Target, a cupin from an unclassified Flavobacterium (possibly a single domain of the protein): MQTVVHTAKLLRNEKEVPKSIAHIIIEIVEYVPHSIARKTIIENENNSLTAVSFDEGEIFCEKTTEYDTYIQVIDGNADLTMGKKDIKLKLGESIIIPENTLFCFIANEPFKVTITIIKNSI

Starting binder, a nanobody: QVQLQESGGGLVQAGDSLRLSCTTSGSTDNIALTGWFRQAPGEEREFGASINIGGGTNYADSVKGRFTISRDNAKNTVYLQMNSLKAEDTAVYYCAAFLLGTSDSLRLLDYWGQGTQVTVSS

Co-folded model of the target and the binder:
């Protein structure tokens, strides 16, 4: 019996969105078939703000750093597992994931989020 | 490397129960989530159920209340107990292990079993 290694596609566009222009937030990142796509909104030494899309069936697991992570659903509905919690976030809902916490997103349907990390080191 | 071996598939009647097993081996330290997915003929693969490293579970709406995912850490085995089976549950069932992603990763690595057929006749 043979285990299949599947390379999940994580597509990144690290160029910041243009400043001084209004953006429709759900249009900053598009759904890509069988993929997770990320677009940088603001990135600097102290802060990270990205828009992320998940096609149906995609799963992503990460452990937060020493900083809290703020997540806001901007399209669709997101399933989130975090420790022993199973949390369904609807459009317009948000959550703070504490530092050093393992979480997984599960796309039972396509969804988009923004992810914000603020680092207070100077 | 992670190896996954599914077992427990078969032919059953509507209303029956069946338990699938997924045994993991190899370098399992970075597995954040193990899940069951299914694919019916001519359809895309869909999420069924998952269990994270902390024991939190998540279920697709189509199986909630009928399927139960569990884990035996001593045997490195994840189970899917399927009760009240219906004809629409007929599919190939895949076990998959999802590793932690990193911010530096260009790709995510998932490990998939070969699948086990479940056929529910009415």
């Amino acid at each position: 019996m043979q285990t299949v290694v599947h390379t999940a596609k994580l597509l990144r566009n690290e160029k910041e969105v243009p400043k001084s222009i209004a953006h429709i937030i759900i249009e900053i990142v598009e759904y890509v078939p069988h993929s997770i796509a990320r677009k940088t909104i603001i990135e600097n030494e102290n802060n990270s703000l990205t828009a992320v899309s998940f096609d149906e069936g995609e799963i992503f697991c990460e452990k937060t750093t020493e900083y809290d992570t703020y997540i806001q659903v901007i399209d669709g509905n997101a399933d989130l597992t975090m420790g022993k919690k199973d949390i369904k976030l609807k459009l317009g809902e948000s959550i703070i994931i504490p530092e050093n916490t393992l979480f997984c997103f599960i796309a039972n349907e396509p969804f988009k989020v923004t992810i914000t990390i603020i680092k207070n080191s100077i | 490397q992670v190896q996954l071996q599914e077992s427990g598939g078969g032919l059953v009647q509507a209303g029956d129960s069946l338990r699938l097993s997924c045994t993991t081996s190899g370098s399992t330290d970075n597995i954040a989530l193990t899940g069951w997915f299914r694919q019916a003929p001519g359809e895309e693969r869909e999420f069924g159920a998952s269990i994270n490293i902390g024991g939190g579970t998540n279920y697709a709406d189509s199986v909630k209340g009928r399927f139960t995912i569990s884990r035996d850490n001593a045997k490195n085995t994840v189970y899917l107990q399927m009760n009240s089976l219906k004809a629409e549950d007929t599919a190939v069932y895949y076990c998959a292990a999802f590793l932690l992603g990193t911010s530096d990763s260009l790709r995510l690595l998932d490990y998939w079993g070969q699948g086990t057929q479940v056929t529910v006749s009415s």

Residues are numbered sequentially along each chain, not by an antibody scheme. All structures and binding outcomes here come from computation, and none has been checked by experiment.

The site is made mostly of strands. The binder's CDR3 and the framework after it run along the target's N-terminal strand, with backbone hydrogen bonds from binder L108, D110 and W112 to target A8, H6 and V4. Binder A32 and L33 in CDR1, with framework F37 and F47, cover a hydrophobic patch formed by target I59, C61, L102, C104 and I106. CDR2 meets a more polar area around target T81, G83 and D86. Each variant is built on the current lead, initially the starting binder, and compared with it.

## Variant 1: N52D, L100E, D110F

In CDR2, N52 hydrogen-bonds to target T81 and the G83 backbone. In CDR3, L100 rests on target C61, E62 and L102, while D110 pairs with target H6.

Together the substitutions are expected to reduce affinity sharply. No reliable binding geometry emerges. An acid beside target E62 and the loss of the N52 amide donor are both plausible costs, but cannot be separated.

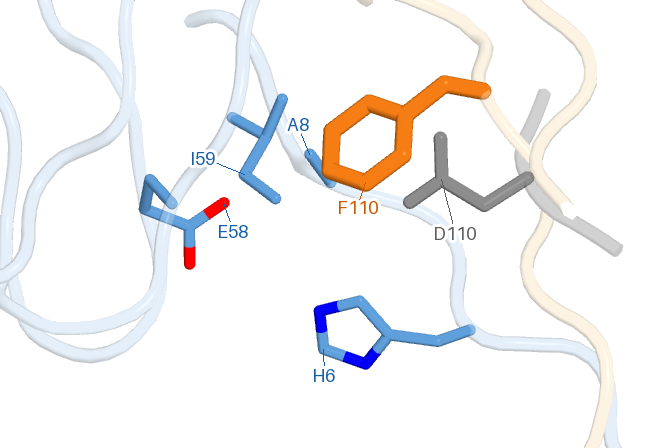
D110F near target H6, A8, E58 and I59, with the old side chain gray, the new one orange and target residues blue. The close-ups each come from a single predicted structure, whose polar contacts are dashed; the description keeps to bonds found in a majority of the models.

## Variant 2: N58D, L99E

N58 in CDR2 hydrogen-bonds to target D86 and lies against I106. L99 in CDR3 only grazes target C61.

Predicted binding is essentially unchanged, so the lead stays. D58 keeps the contact with target I106 but loses the hydrogen bond and sits near the like-charged target D79. E99 remains peripheral, which probably explains why its charge is tolerated.

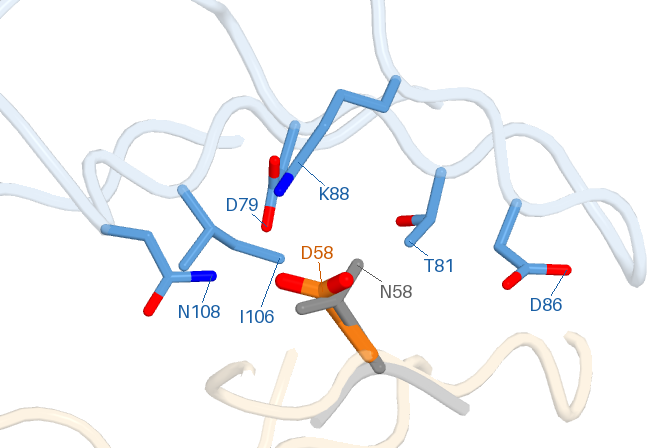
N58D with target D79, D86, K88 and I106.

## Variant 3: L106V, L108S

Both positions are in CDR3. L106 brushes target L10, and L108 contacts target A8 and F60, with a backbone hydrogen bond to A8.

The predicted effect is neutral, and neither substitution is kept. V106 reaches target R12, while S108 still touches F60 but loses A8. The gain may offset the loss.

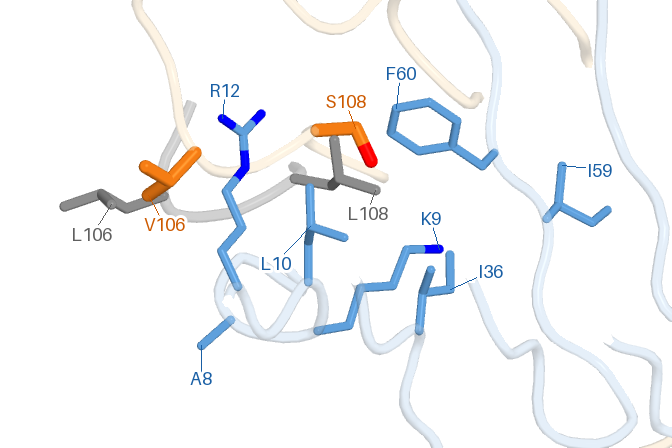
L108S and L106V near target A8, L10, R12 and F60.

## Variant 4: L33Y, Y59R

L33 sits amid target I59, C61, C104 and I106. Binder Y59, in CDR2, has only marginal contact with target N108.

This pair is computed to be highly unfavorable. The model cannot place the binder with confidence. A larger ring bearing a hydroxyl may not fit the hydrophobic patch, although Y59R could also contribute.

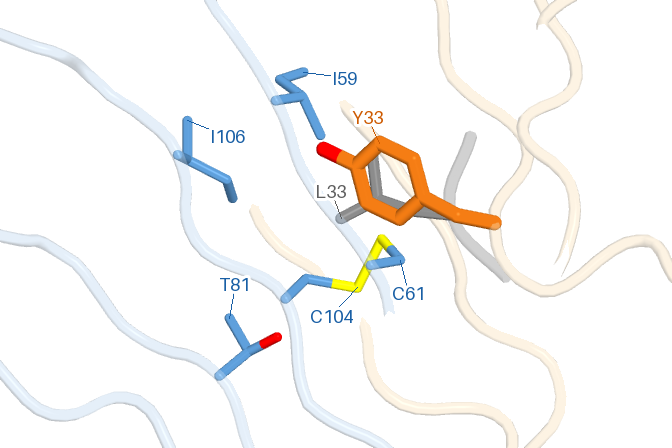
L33Y among target I59, C61, C104 and I106.

## Variant 5: T102S, R107Y

In CDR3, T102 skims target R12 and R107 leans on target T7.

The variant is level with the current lead by the score and is not adopted. S102 is only loosely near target L10, and Y107 gives up T7 for faint contact with target A8 and L10. Neither original side chain appears essential.

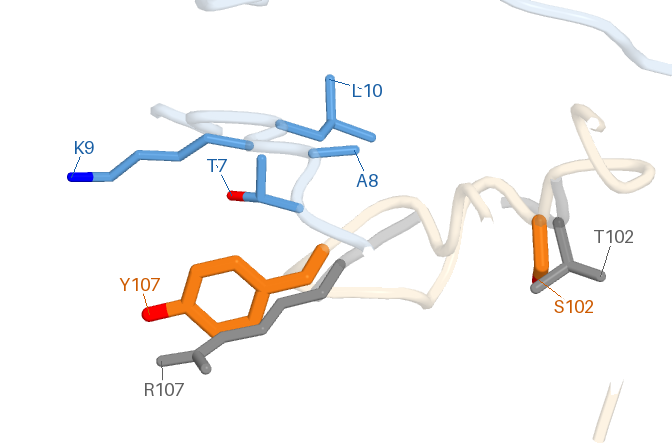
R107Y and T102S beside target T7, A8, K9 and L10.

## Variant 6: G56Q, L99F, S103G

G56 in CDR2 lightly touches target G83 and K84, L99 grazes target C61, and S103 in CDR3 makes a backbone hydrogen bond with target R12.

Predicted binding is greatly reduced. There is no trustworthy pose to inspect. Added bulk at 56 or 99, or a more flexible CDR3, might be responsible, but the old contacts do not single out a cause.

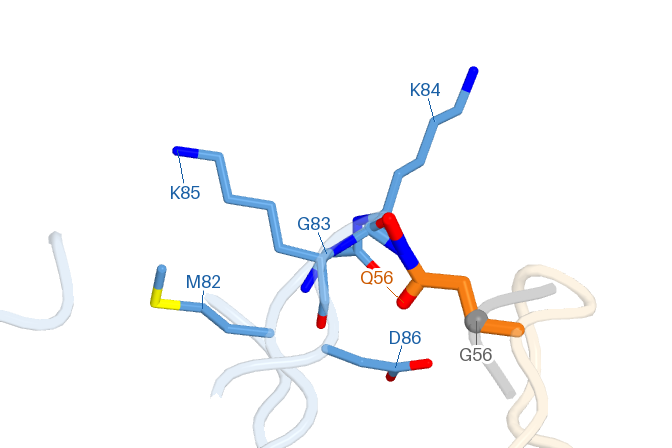
G56Q next to the target segment from M82 to D86.

## Variant 7: S103Q, S105D

Both CDR3 serines make backbone hydrogen bonds with target R12.

Affinity is expected to stay about the same, and the current lead is retained. Q103 keeps its bond and adds one to target R38, while D105 loses its bond and barely reaches target L10 and R12. The trade seems even, with no evident reward for an acid near the arginine.

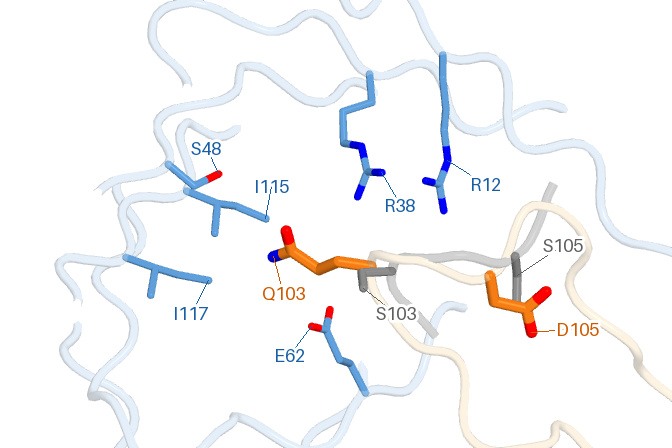
S103Q and S105D near target R12, R38 and E62.

## Variant 8: G54W, S105Y

G54 in CDR2 has a glancing contact with target K84, and S105 bonds through its backbone to target R12.

The predicted effect is negative. W54 lies on target G83 and Y105 on target R38, F60 and E62, but neither 103 nor 105 now bonds to R12. Accommodating the rings may displace the loops at a cost the added contact does not repay.

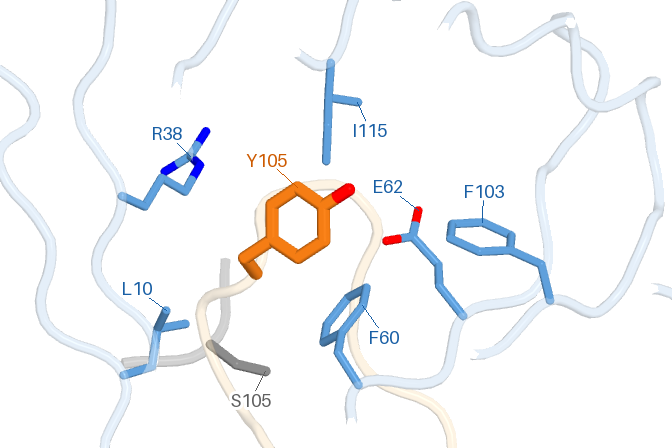
S105Y near target R38, F60 and E62, with the old binder laid onto the new pose.

## Variant 9: L33Y, L99D

L33 contacts target I59, C61, C104 and I106, whereas L99 hardly reaches target C61.

The variant is far inferior by the score. Again no dependable pose is found. Tyrosine at 33 is shared with variant 4, and an acid at 99 was tolerated in variant 2, so L33Y is the likelier cause.

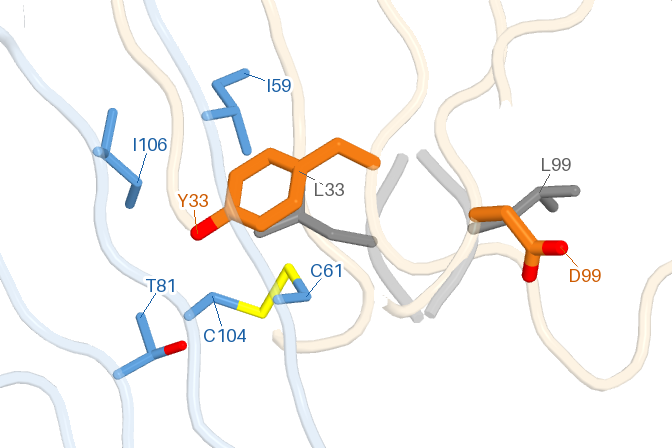
L33Y and L99D with target I59, C61, C104 and I106.

## Variant 10: S50I, F98W

S50 in CDR2 just reaches target I106, and F98 in CDR3 rests on target I59.

These substitutions are expected to reduce affinity substantially. I50 meets target T81 and I106, and W98 stays on I59, but binder L33 loses target I59 and binder N58 loses target I106. The larger side chains probably crowd their neighbors off the patch.

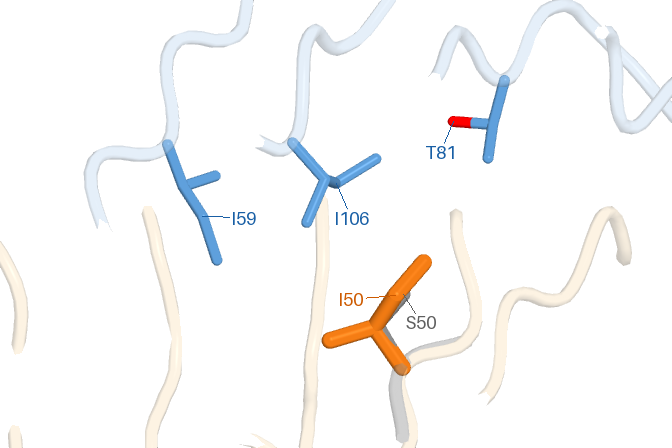
S50I facing target I59, T81 and I106.

## Variant 11: L100A, D110Q

L100 lies against target C61, E62 and L102. D110 contacts target H6 and pairs with its backbone.

Predicted binding is improved, and this variant becomes the current lead. A100 only brushes the leucine's former partners, binder I53 loses target L102, and Q110 keeps both interactions with H6. The contacts do not explain the gain, though relief of crowding at 100 or removal of charge at 110 could.

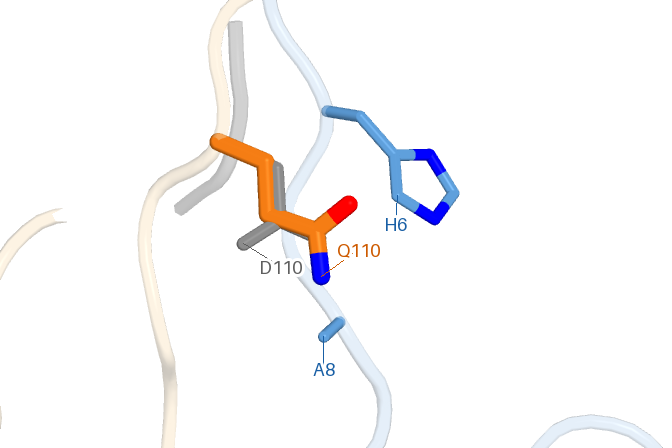
D110Q beside target H6 and A8.

## Variant 12: G54E, Q110S

G54 is barely in contact with target G83 and K84, and Q110 pairs with target H6.

The pair is computed to be neutral and is not carried forward. E54 settles on target G83, while binder N52 and G56 lose hydrogen bonds to target T81 and G83, respectively. S110 keeps the backbone pairing and adds a bond to the H6 backbone, suggesting that this pairing does not need a long side chain.

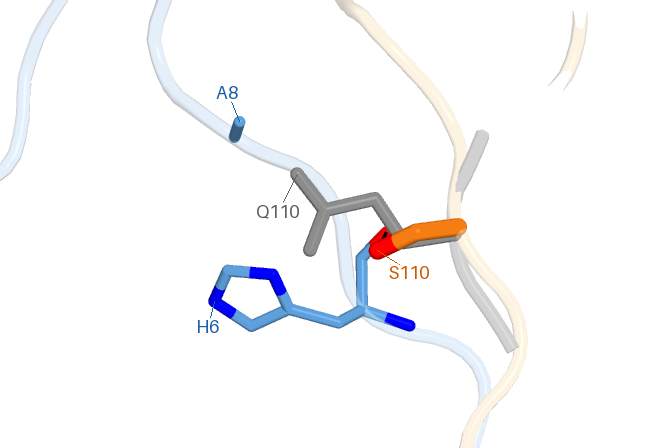
Q110S beside target H6 and A8.

## Variant 13: G54D, G101L

G54 skirts target G83 and K84. G101 in CDR3 forms a backbone hydrogen bond with target C61.

The combination is expected to enhance affinity and takes over as the current lead. L101 preserves that bond and adds a side chain against target F60, and D54 contacts target G83. Binder N58 gains a hydrogen bond to target D79, although those to target T81 and R12 from binder N52 and S103 disappear. Since a similar acid at 54 brought no net gain in variant 12, covering F60 is the more likely benefit.

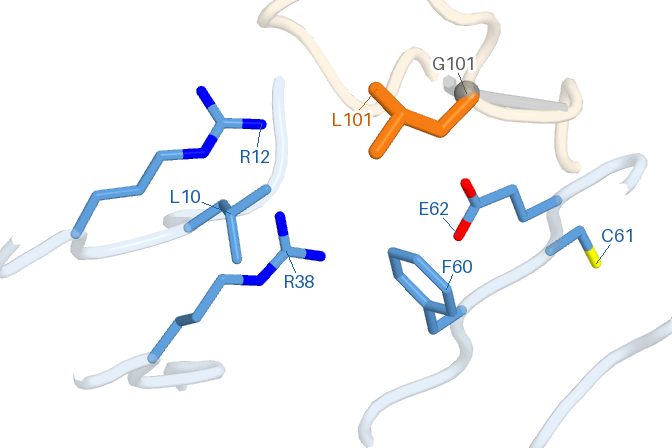
G101L near target F60, C61 and E62.

## Variant 14: A100L, R107S

In the current lead, A100 contacts target C61 and E62, and R107 lies on target T7 and hydrogen-bonds to it.

The change is computed to be unfavorable. L100 regains target L102, while S107 nearly loses T7. Read with variant 11, this suggests that alanine suits position 100 better than leucine, though the lost hydrogen bond may also matter.

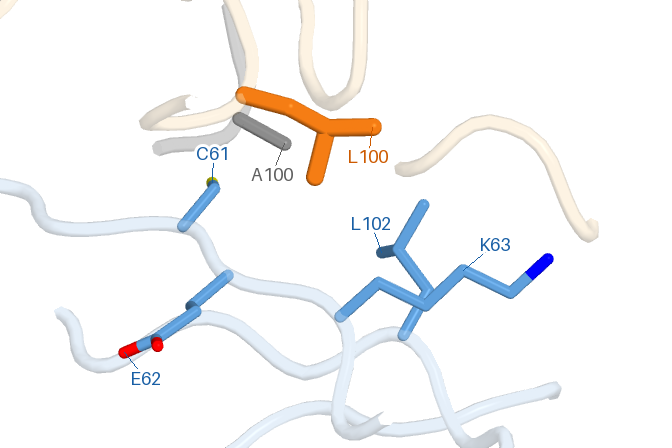
A100L among target C61, E62, K63 and L102.

## Variant 15: G56A, T102N, L109T

G56 grazes target G83 and K84. In CDR3, T102 has no lasting target contact, and L109 only skims target V5, H6 and T7.

The predicted effect is positive, and all three substitutions enter the current lead. A56 nestles against target T81, K84 and K85, T109 hydrogen-bonds to target T7, and N102 stays clear of the target. Binder L106 also gains a backbone bond with target L10. A well-fitting methyl group and extended strand pairing could both contribute.

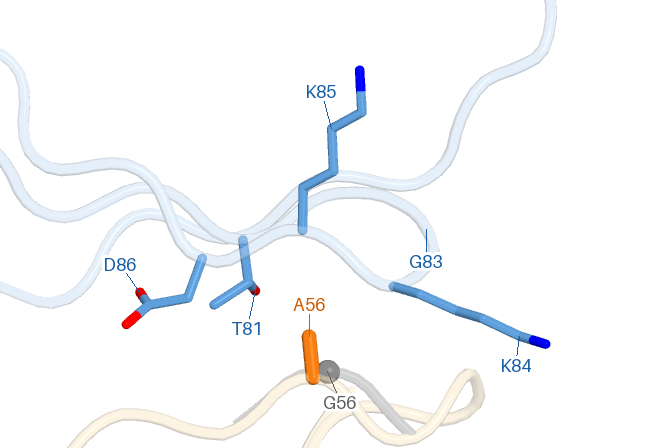
G56A with target T81, G83, K84 and K85.

## Variant 16: L33A, R107W

L33 covers target I59, C61, C104 and I106, and R107 rests on target T7.

Predicted binding is reduced by a wide margin. A33 barely reaches target C61 and C104. W107 lies on target T7 and K9, and binder T109 loses its bond to T7. An aromatic residue at 107 was tolerated in variant 5, so an underfilled hydrophobic patch is the stronger suspect.

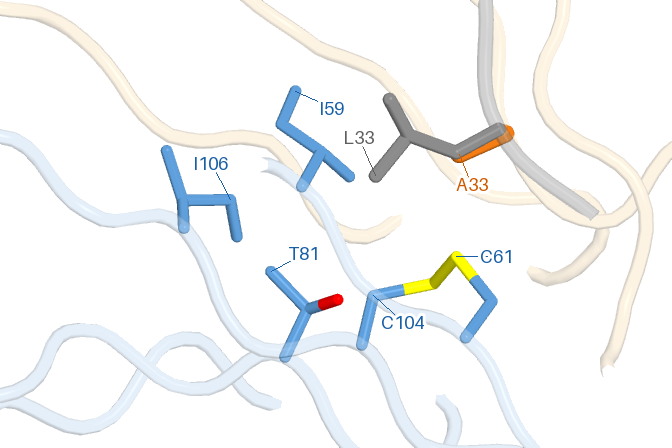
L33A among target I59, C61, C104 and I106.

## Variant 17: N52R, Y59G, L108R

N52 hydrogen-bonds to the backbone of target G83, and Y59 is at the edge of target N108. L108 pairs with target A8 and contacts F60.

This set is computed to be strongly unfavorable. It yields no credible pose. Long, charged side chains may fit poorly at 52 and 108, and glycine at 59 may loosen the binder's own strand, but the effects cannot be told apart.

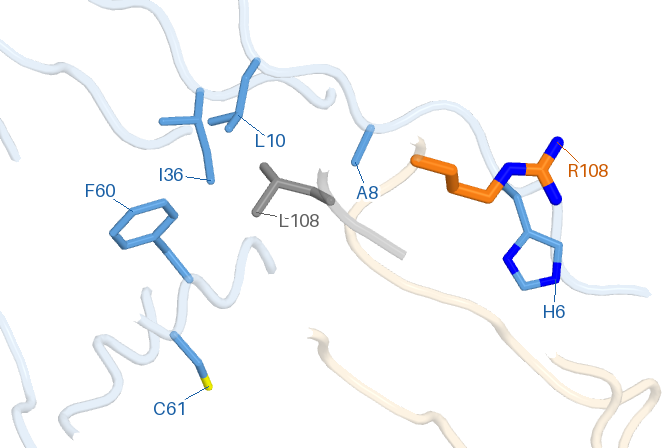
L108R near target A8, L10, I36 and F60.

## What the target wants

The best design overall is variant 15, which carries G54D, G56A, L100A, G101L, T102N, L109T and D110Q. Its interface is modelled with confidence, and its predicted binding is far better than that of the starting binder.

Final sequence: QVQLQESGGGLVQAGDSLRLSCTTSGSTDNIALTGWFRQAPGEEREFGASINIDGATNYADSVKGRFTISRDNAKNTVYLQMNSLKAEDTAVYYCAAFLALNSDSLRLTQYWGQGTQVTVSS

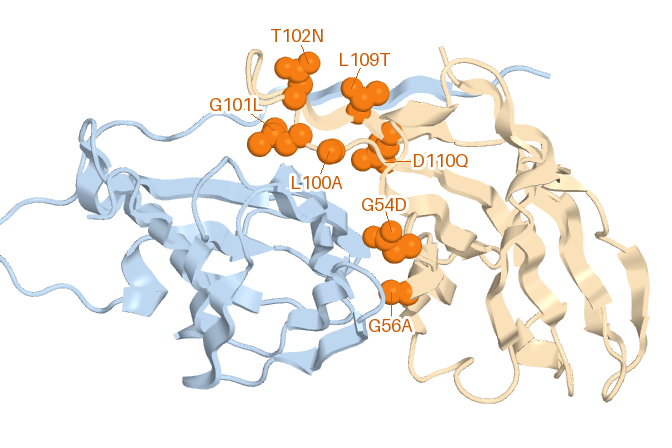
The final complex, with the target pale blue, the binder pale orange and side chains that differ from the start as orange spheres.

No substitution was tried alone, so preferences at single positions are inferences. The predictions favor a binder that pairs with the target's N-terminal strand, using the backbones of 106, 108, 110 and 112 against target L10, A8, H6 and V4. Side chains there have some latitude, with threonine at 109 supplying a hydrogen bond to target T7 and a neutral polar residue suiting 110.

On the hydrophobic patch around target I59, C61, C104 and I106, they favor leucine at binder 33, supported by F37, F47 and F98. Leucine at 101 covers target F60, next to a small alanine at 100. In CDR2, they favor keeping N52 for the target G83 backbone and placing alanine at 56. Asparagine at 58 bonds to target D79, D86 and N108, though aspartate is tolerated.

The changes to avoid are those seen only in variants with poorer predicted binding: tyrosine or alanine at 33, charge at 52, extra bulk at 50 and 98 together, large rings at 54 and 105 together, and arginine at 108. Close fit appears to matter more to this target than added side-chain contact.